Mutating a minibinder against a RimI-like acetylase

The surface this 63-residue minibinder covered, on a ribosomal protein S18 acetylase RimI-like enzyme, ran across several strands and the helices and loops beside them. It mixed aromatic and other nonpolar side chains with charges of both signs. All structures and outcomes here were computed, and none was measured in an experiment.

The target sequence: MDLDLRLAGADDWEAFRALRLRALVDSPDAFGATLAEARSQPESVWRERVDGSAGPVVLARLGGVPVGMGGLYVPEGGDRSMVWGMWVAPEARGRGVADAIVRRLVTESERFGRPVELHVTDGNDGARRLYERNGFVDTGQRERVRAGSALMMGTLRLRD

The starting binder: SRRRYASFSLREMLALSEELAERSPEFRRRFSRLLRMYYFDGGGGSRFFLEELRRLYEKYANR

Folding the sequences together gives this model.
Amino acid sequence: MDLDLRLAGADDWEAFRALRLRALVDSPDAFGATLAEARSQPESVWRERVDGSAGPVVLARLGGVPVGMGGLYVPEGGDRSMVWGMWVAPEARGRGVADAIVRRLVTESERFGRPVELHVTDGNDGARRLYERNGFVDTGQRERVRAGSALMMGTLRLRD
Amino acid sequence: SRRRYASFSLREMLALSEELAERSPEFRRRFSRLLRMYYFDGGGGSRFFLEELRRLYEKYANR
Repeated sequence: MDLDLRLAGADDWEAFRALRLRALVDSPDAFGATLAEARSQPESVWRERVDGSAGPVVLARLGGVPVGMGGLYVPEGGDRSMVWGMWVAPEARGRGVADAIVRRLVTESERFGRPVELHVTDGNDGARRLYERNGFVDTGQRERVRAGSALMMGTLRLRD
Repeated sequence: SRRRYASFSLREMLALSEELAERSPEFRRRFSRLLRMYYFDGGGGSRFFLEELRRLYEKYANR
């Protein structure tokens, strides 16, 4: 497997945008934006989302082709970091790509010296297993995915 | 002791934040980033978003 993981910079915005648009088609309920809203965002917004200013973003490529992404949101002055935007293209699943992305985000998180959390939607046992084998522990906290949604999620926190 | 805005709802905090964003470019930039995280990226959840918004607002509202 010719897997390449890199921290994204602003010039990776097209690859990130392409992956996000695919993710919205694949899993429209997993993200806050609609496909139409995402398509309408200007280049400057896409560049900012991946330039590292809000935290590191990892892009995964297989044979030079972007196949996965994930980020760590590190708010200025905040007391924790949040894993976000995890997605791996169907053609790259079952090959350890998601594990590699999570492990890289965990490594990157060490320099910020704060707890790391994430959310897993109820019923997404695959994601729950992925995070648990990579050091995340269920906190028992649960909430709606969004205001008004019937869909619930749980909070997991990186052990340490 | 509780934080000053701990009892404020998401709606209330958004209204306060929009008002502050009109007069504080530093706050506006950070507020916009947090909004993108919550509304576009789906990673934060409303609890995390509200906690971070309260913290950010409190920091800039006293300047």

The binder met the target with its second and third helices, joined by a glycine-rich loop. Each variant was made from the best design so far and compared with it.

Tyr39His, in the second helix, was predicted to bind on par with the starting design. Histidine kept the backbone hydrogen bond to target Ala33, packed against that residue and added a hydrogen bond to target Glu37. Binder Arg33 lost some packing, perhaps offsetting these gains.

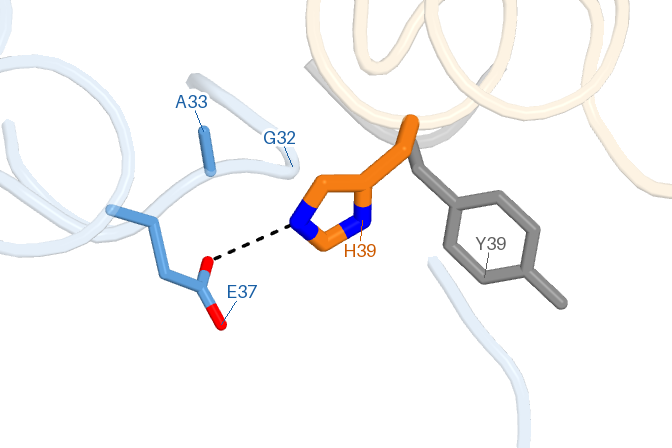
Tyr39His near target Ala33 and Glu37, with the old side chain gray, the new one orange and target residues blue. Only one of the repeated predictions is pictured each time, with dashes for its possible hydrogen bonds; a bond that most other predictions lack is treated as absent in the text.

After Asp41Ser and Gly44Glu together, affinity was expected to stay about level. In the second helix, Asp41 had formed salt bridges with target Arg20 and Arg49 and rested against Trp84. Serine gave these up, while the loop's new glutamate only grazed the target. The binder shifted, and new packing by its Met37 and Phe40 may have compensated.

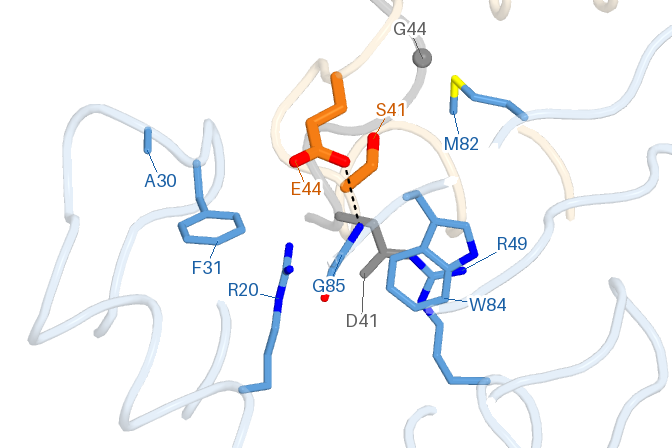
Asp41Ser and Gly44Glu near target Arg20, Arg49, Met82 and Trp84.

For Asp41Glu, the prediction was no real effect on binding. The longer acid kept both salt bridges and the contact with target Trp84, offering much the same chemistry.

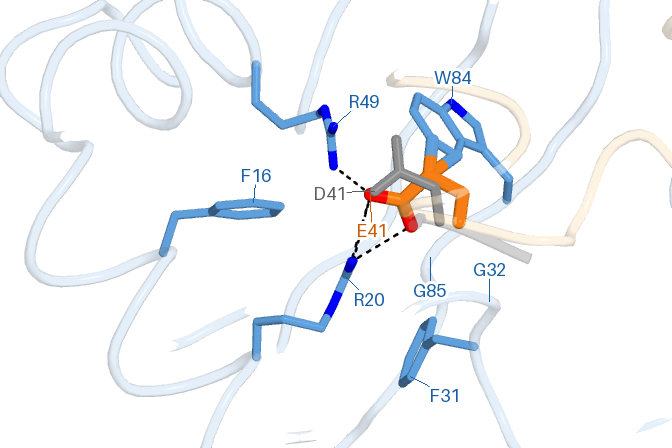
Asp41Glu near target Arg20, Arg49 and Trp84.

The Arg30Ser variant's affinity was estimated to be close to that of the starting design. This second-helix position lost its salt bridge to target Glu76 with nothing in its place, suggesting that the pair contributed little.

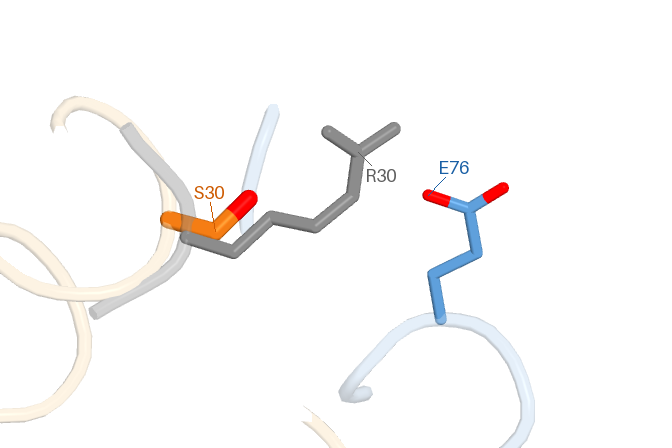
Arg30Ser near target Glu76.

Introducing Phe48Val and Glu51Lys into the third helix sharply decreased predicted affinity. Phe48 had lain against target Tyr73, Arg80 and Met82, and Glu51 had paired with Arg80. The variant could not be placed reliably. A smaller nonpolar side chain and a positive charge facing arginine could both have hurt, but their effects could not be separated.

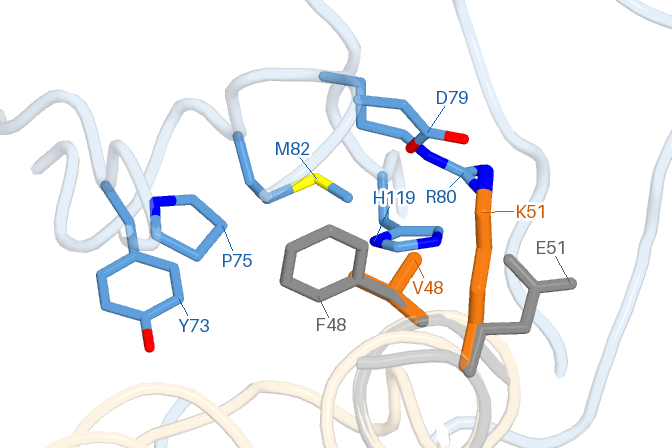
Phe48Val and Glu51Lys, laid onto the earlier design's pose, near target Tyr73, Arg80 and Met82.

Glu51Ile alone was predicted to bind more loosely than the starting design. Isoleucine had no charge to offer target Arg80 and found no lasting contact. The salt bridge from binder Lys59 to target Glu76 also disappeared.

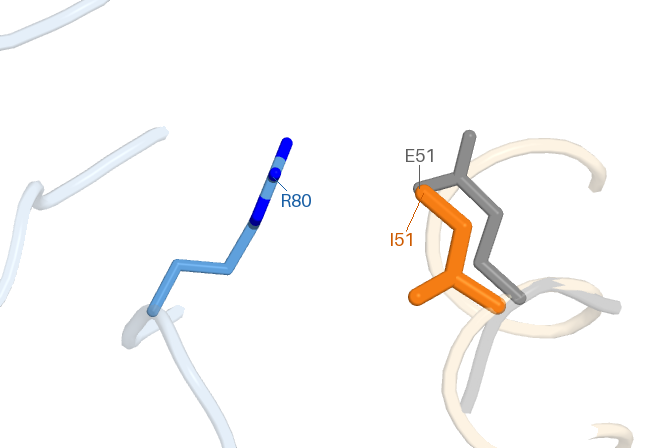
Glu51Ile near target Arg80.

After Gly45Tyr, in the loop, the binder was expected to show about the same affinity. Glycine had only brushed the target, and tyrosine made no stable contact. Binder Ser46 lost its hydrogen bonds to target Glu143 while binder Tyr39 and Phe40 gained contacts, possibly an even trade.

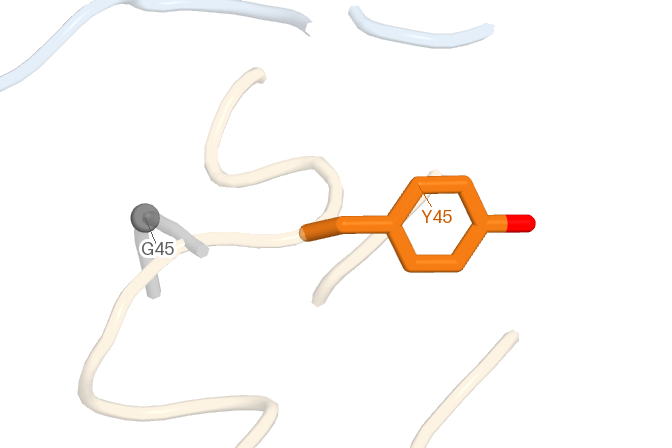
Gly45Tyr, with the old binder laid onto the new pose.

Phe40Tyr with Glu51Trp was predicted to reduce binding. The binder shifted, and its second-helix residue 40 moved from target Ala33 and Gln41 to Arg49. Tryptophan leaned on target Asp79 in place of the Arg80 salt bridge. That lost pairing was a plausible cause, though this variant alone could not establish it.

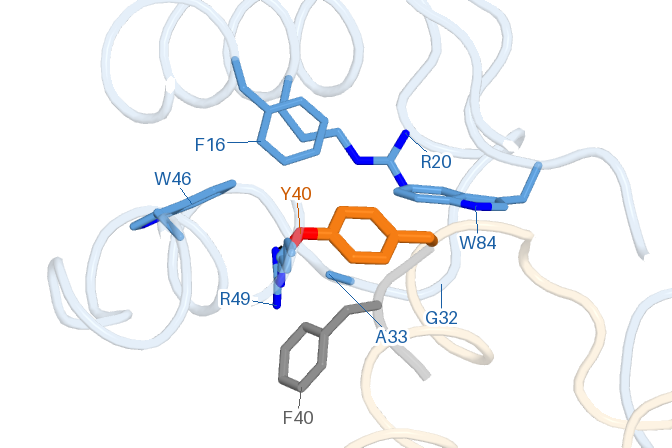
Phe40Tyr in the double variant, near target Ala33, Arg49 and Trp84.

The Glu51Leu variant's affinity was estimated to be lower than that of the starting design. Leucine made no steady contact, and binder Arg55 and Lys59 lost their salt bridges too. Two differently shaped nonpolar residues had now fared alike, pointing to a need for the charge opposite target Arg80.

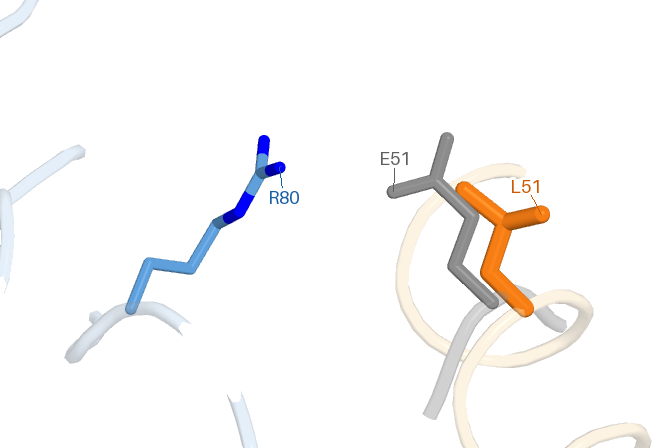
Glu51Leu near target Arg80.

Introducing Phe40Tyr by itself left predicted affinity essentially unchanged. The ring stayed against target Ala33 and Gln41, and new hydrogen bonds to Gln41 and Arg20 brought no evident benefit. This made Glu51Trp the likelier source of the earlier pair's loss.

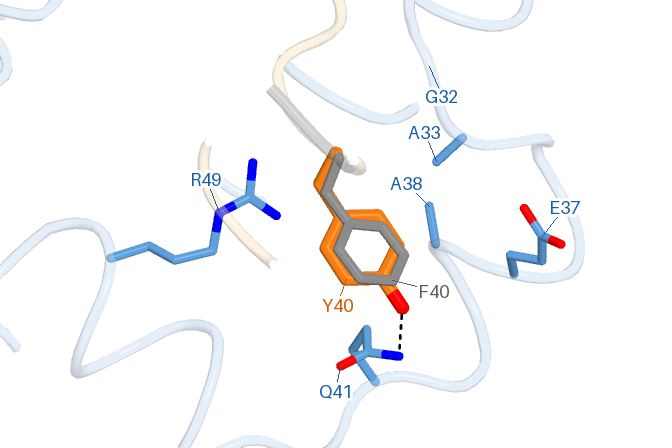
Phe40Tyr near target Ala33 and Gln41.

Arg30Ala with Phe48Glu was predicted to loosen binding, and the variant's position on the target was uncertain. Since Arg30 had been replaceable by serine, suspicion fell on Phe48Glu, which put a charge where a ring had met target Tyr73 and Met82.

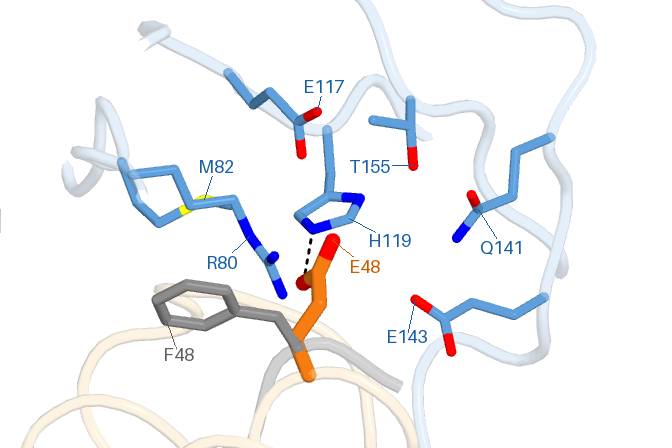
Phe48Glu near target Arg80, Met82 and Glu117.

After Asp41Glu and Glu51Pro, the binder was expected to show a large loss in affinity. No dependable pose emerged, but Asp41Glu had been neutral alone, which implicated the proline. It removed the acid facing target Arg80 and, lacking a backbone amide hydrogen, may also have disrupted the third helix.

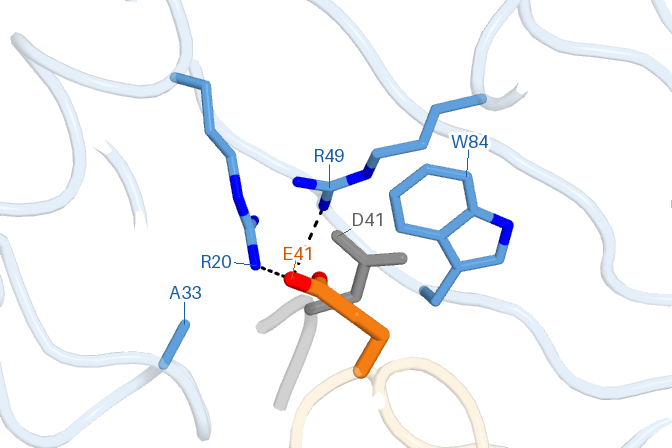
Asp41Glu in the double variant, near target Arg20, Arg49 and Trp84.

For Asp41Met, the prediction was greatly enhanced binding, and it became the best design so far. Methionine surrendered the salt bridges to target Arg20 and Arg49, packed against Met82 as well as Trp84, and made a backbone hydrogen bond to Ala33. A flexible, nonpolar side chain probably suited this patch better than an acid, which is costly to strip of water. Removing the charge seemed insufficient by itself, since the variant carrying serine here had gained nothing.

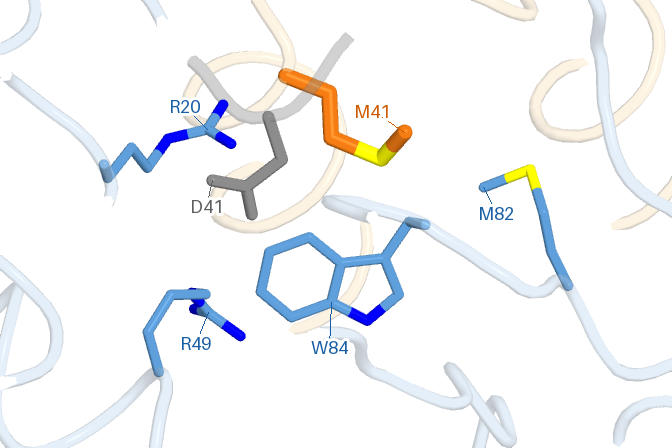
Asp41Met near target Arg20, Arg49, Met82 and Trp84.

With Arg36Lys and Ser46Pro added, affinity was estimated to be far lower than that of the Met41 design. In the second helix, lysine lost arginine's salt bridge to target Glu48 and settled against Val45. At the start of the third, proline exchanged hydrogen bonds to target Glu143 for contact with Val145. The binder shifted and its Phe40 left target Phe16 and Arg20. Either mutation could have been responsible.

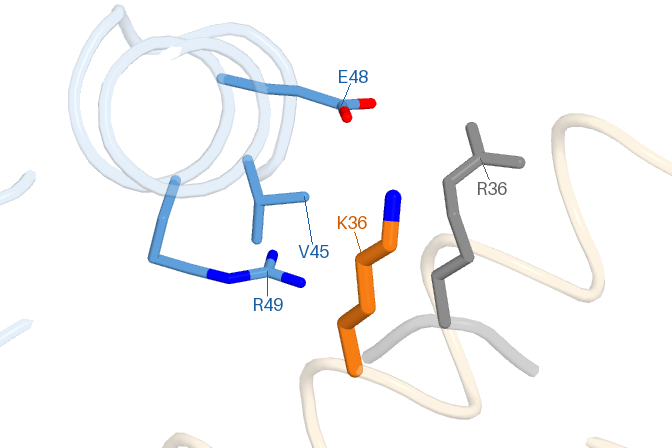
Arg36Lys near target Val45, Glu48 and Arg49.

Introducing Ser46Arg and Glu52Gln into the Met41 design increased its predicted affinity, and both were carried forward. In the third helix, Glu52 had paired with target Arg80 but also sat near the negative Asp79. Glutamine kept the contact with target Pro75 and hydrogen-bonded to the side chain and backbone of Asp79. Arg46 only skimmed target Glu143, losing serine's hydrogen bonds. Relief of charge repulsion was a reasonable explanation, but neither mutation was tried alone.

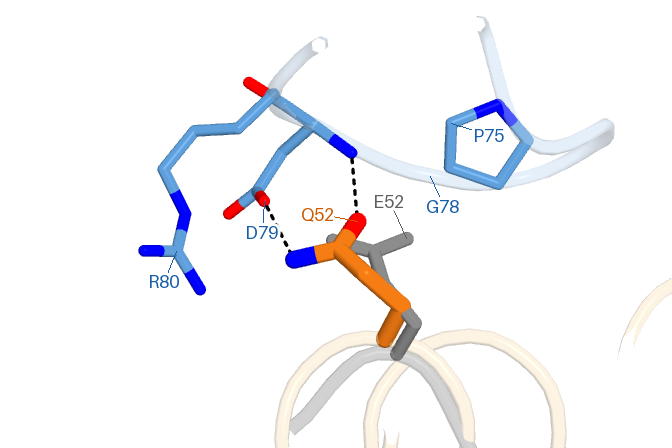
Glu52Gln near target Pro75, Asp79 and Arg80.

Gly43Ile was predicted to bind far more loosely than the best design so far. This loop glycine had hardly touched target Val145, whereas isoleucine pressed against Arg49, Tyr73 and Trp84. Meanwhile binder Met37 lost target Trp84, and binder Phe40 lost Phe16 and Arg20. The branched side chain may have competed with existing packing or strained a turn that needed glycine.

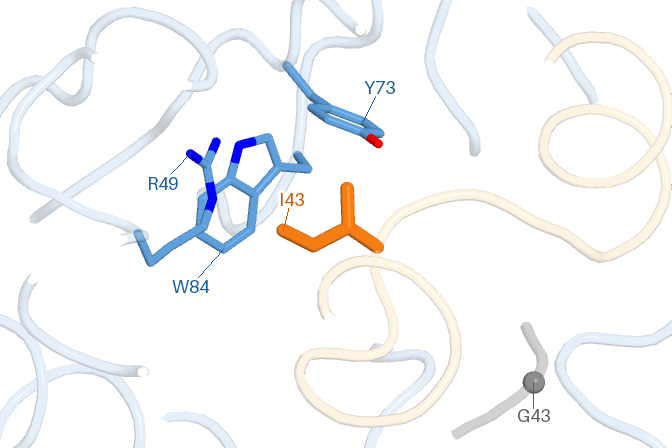
Gly43Ile, with the old binder laid onto the new pose, near target Arg49, Tyr73 and Trp84.

The best design overall carried Asp41Met, Ser46Arg and Glu52Gln, and was predicted to bind far better than the start: SRRRYASFSLREMLALSEELAERSPEFRRRFSRLLRMYYFMGGGGRRFFLEQLRRLYEKYANR

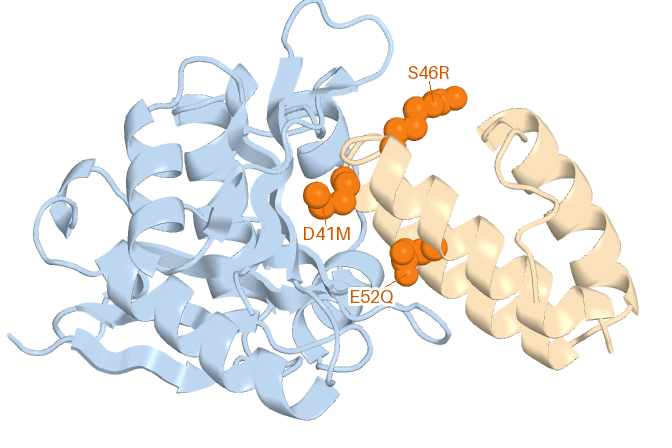
The final complex, with the target pale blue, the binder pale orange and the changed side chains as orange spheres.

The predictions favored a binder with a nonpolar center to its interface. Binder Met37, Phe40 and Met41 gathered around target Trp84, while binder Phe48 and Phe49 covered Tyr73 and Met82. Methionine at 41 was the one improvement traced to a single mutation, and both variants lacking the ring at 48 fared worse, though each carried a second change.

Around that center, the predictions favored glutamate at binder position 51, facing target Arg80, and neutral glutamine at 52, beside target Asp79, in combination with arginine at 46. Binder Arg36 paired with target Glu48, and binder Arg47 with Glu117 and Glu143, though neither was tested individually. The changes to avoid were removing the acid at 51, putting a bulky residue at 43 and, less certainly, giving up the ring at 48 or placing proline in the third helix.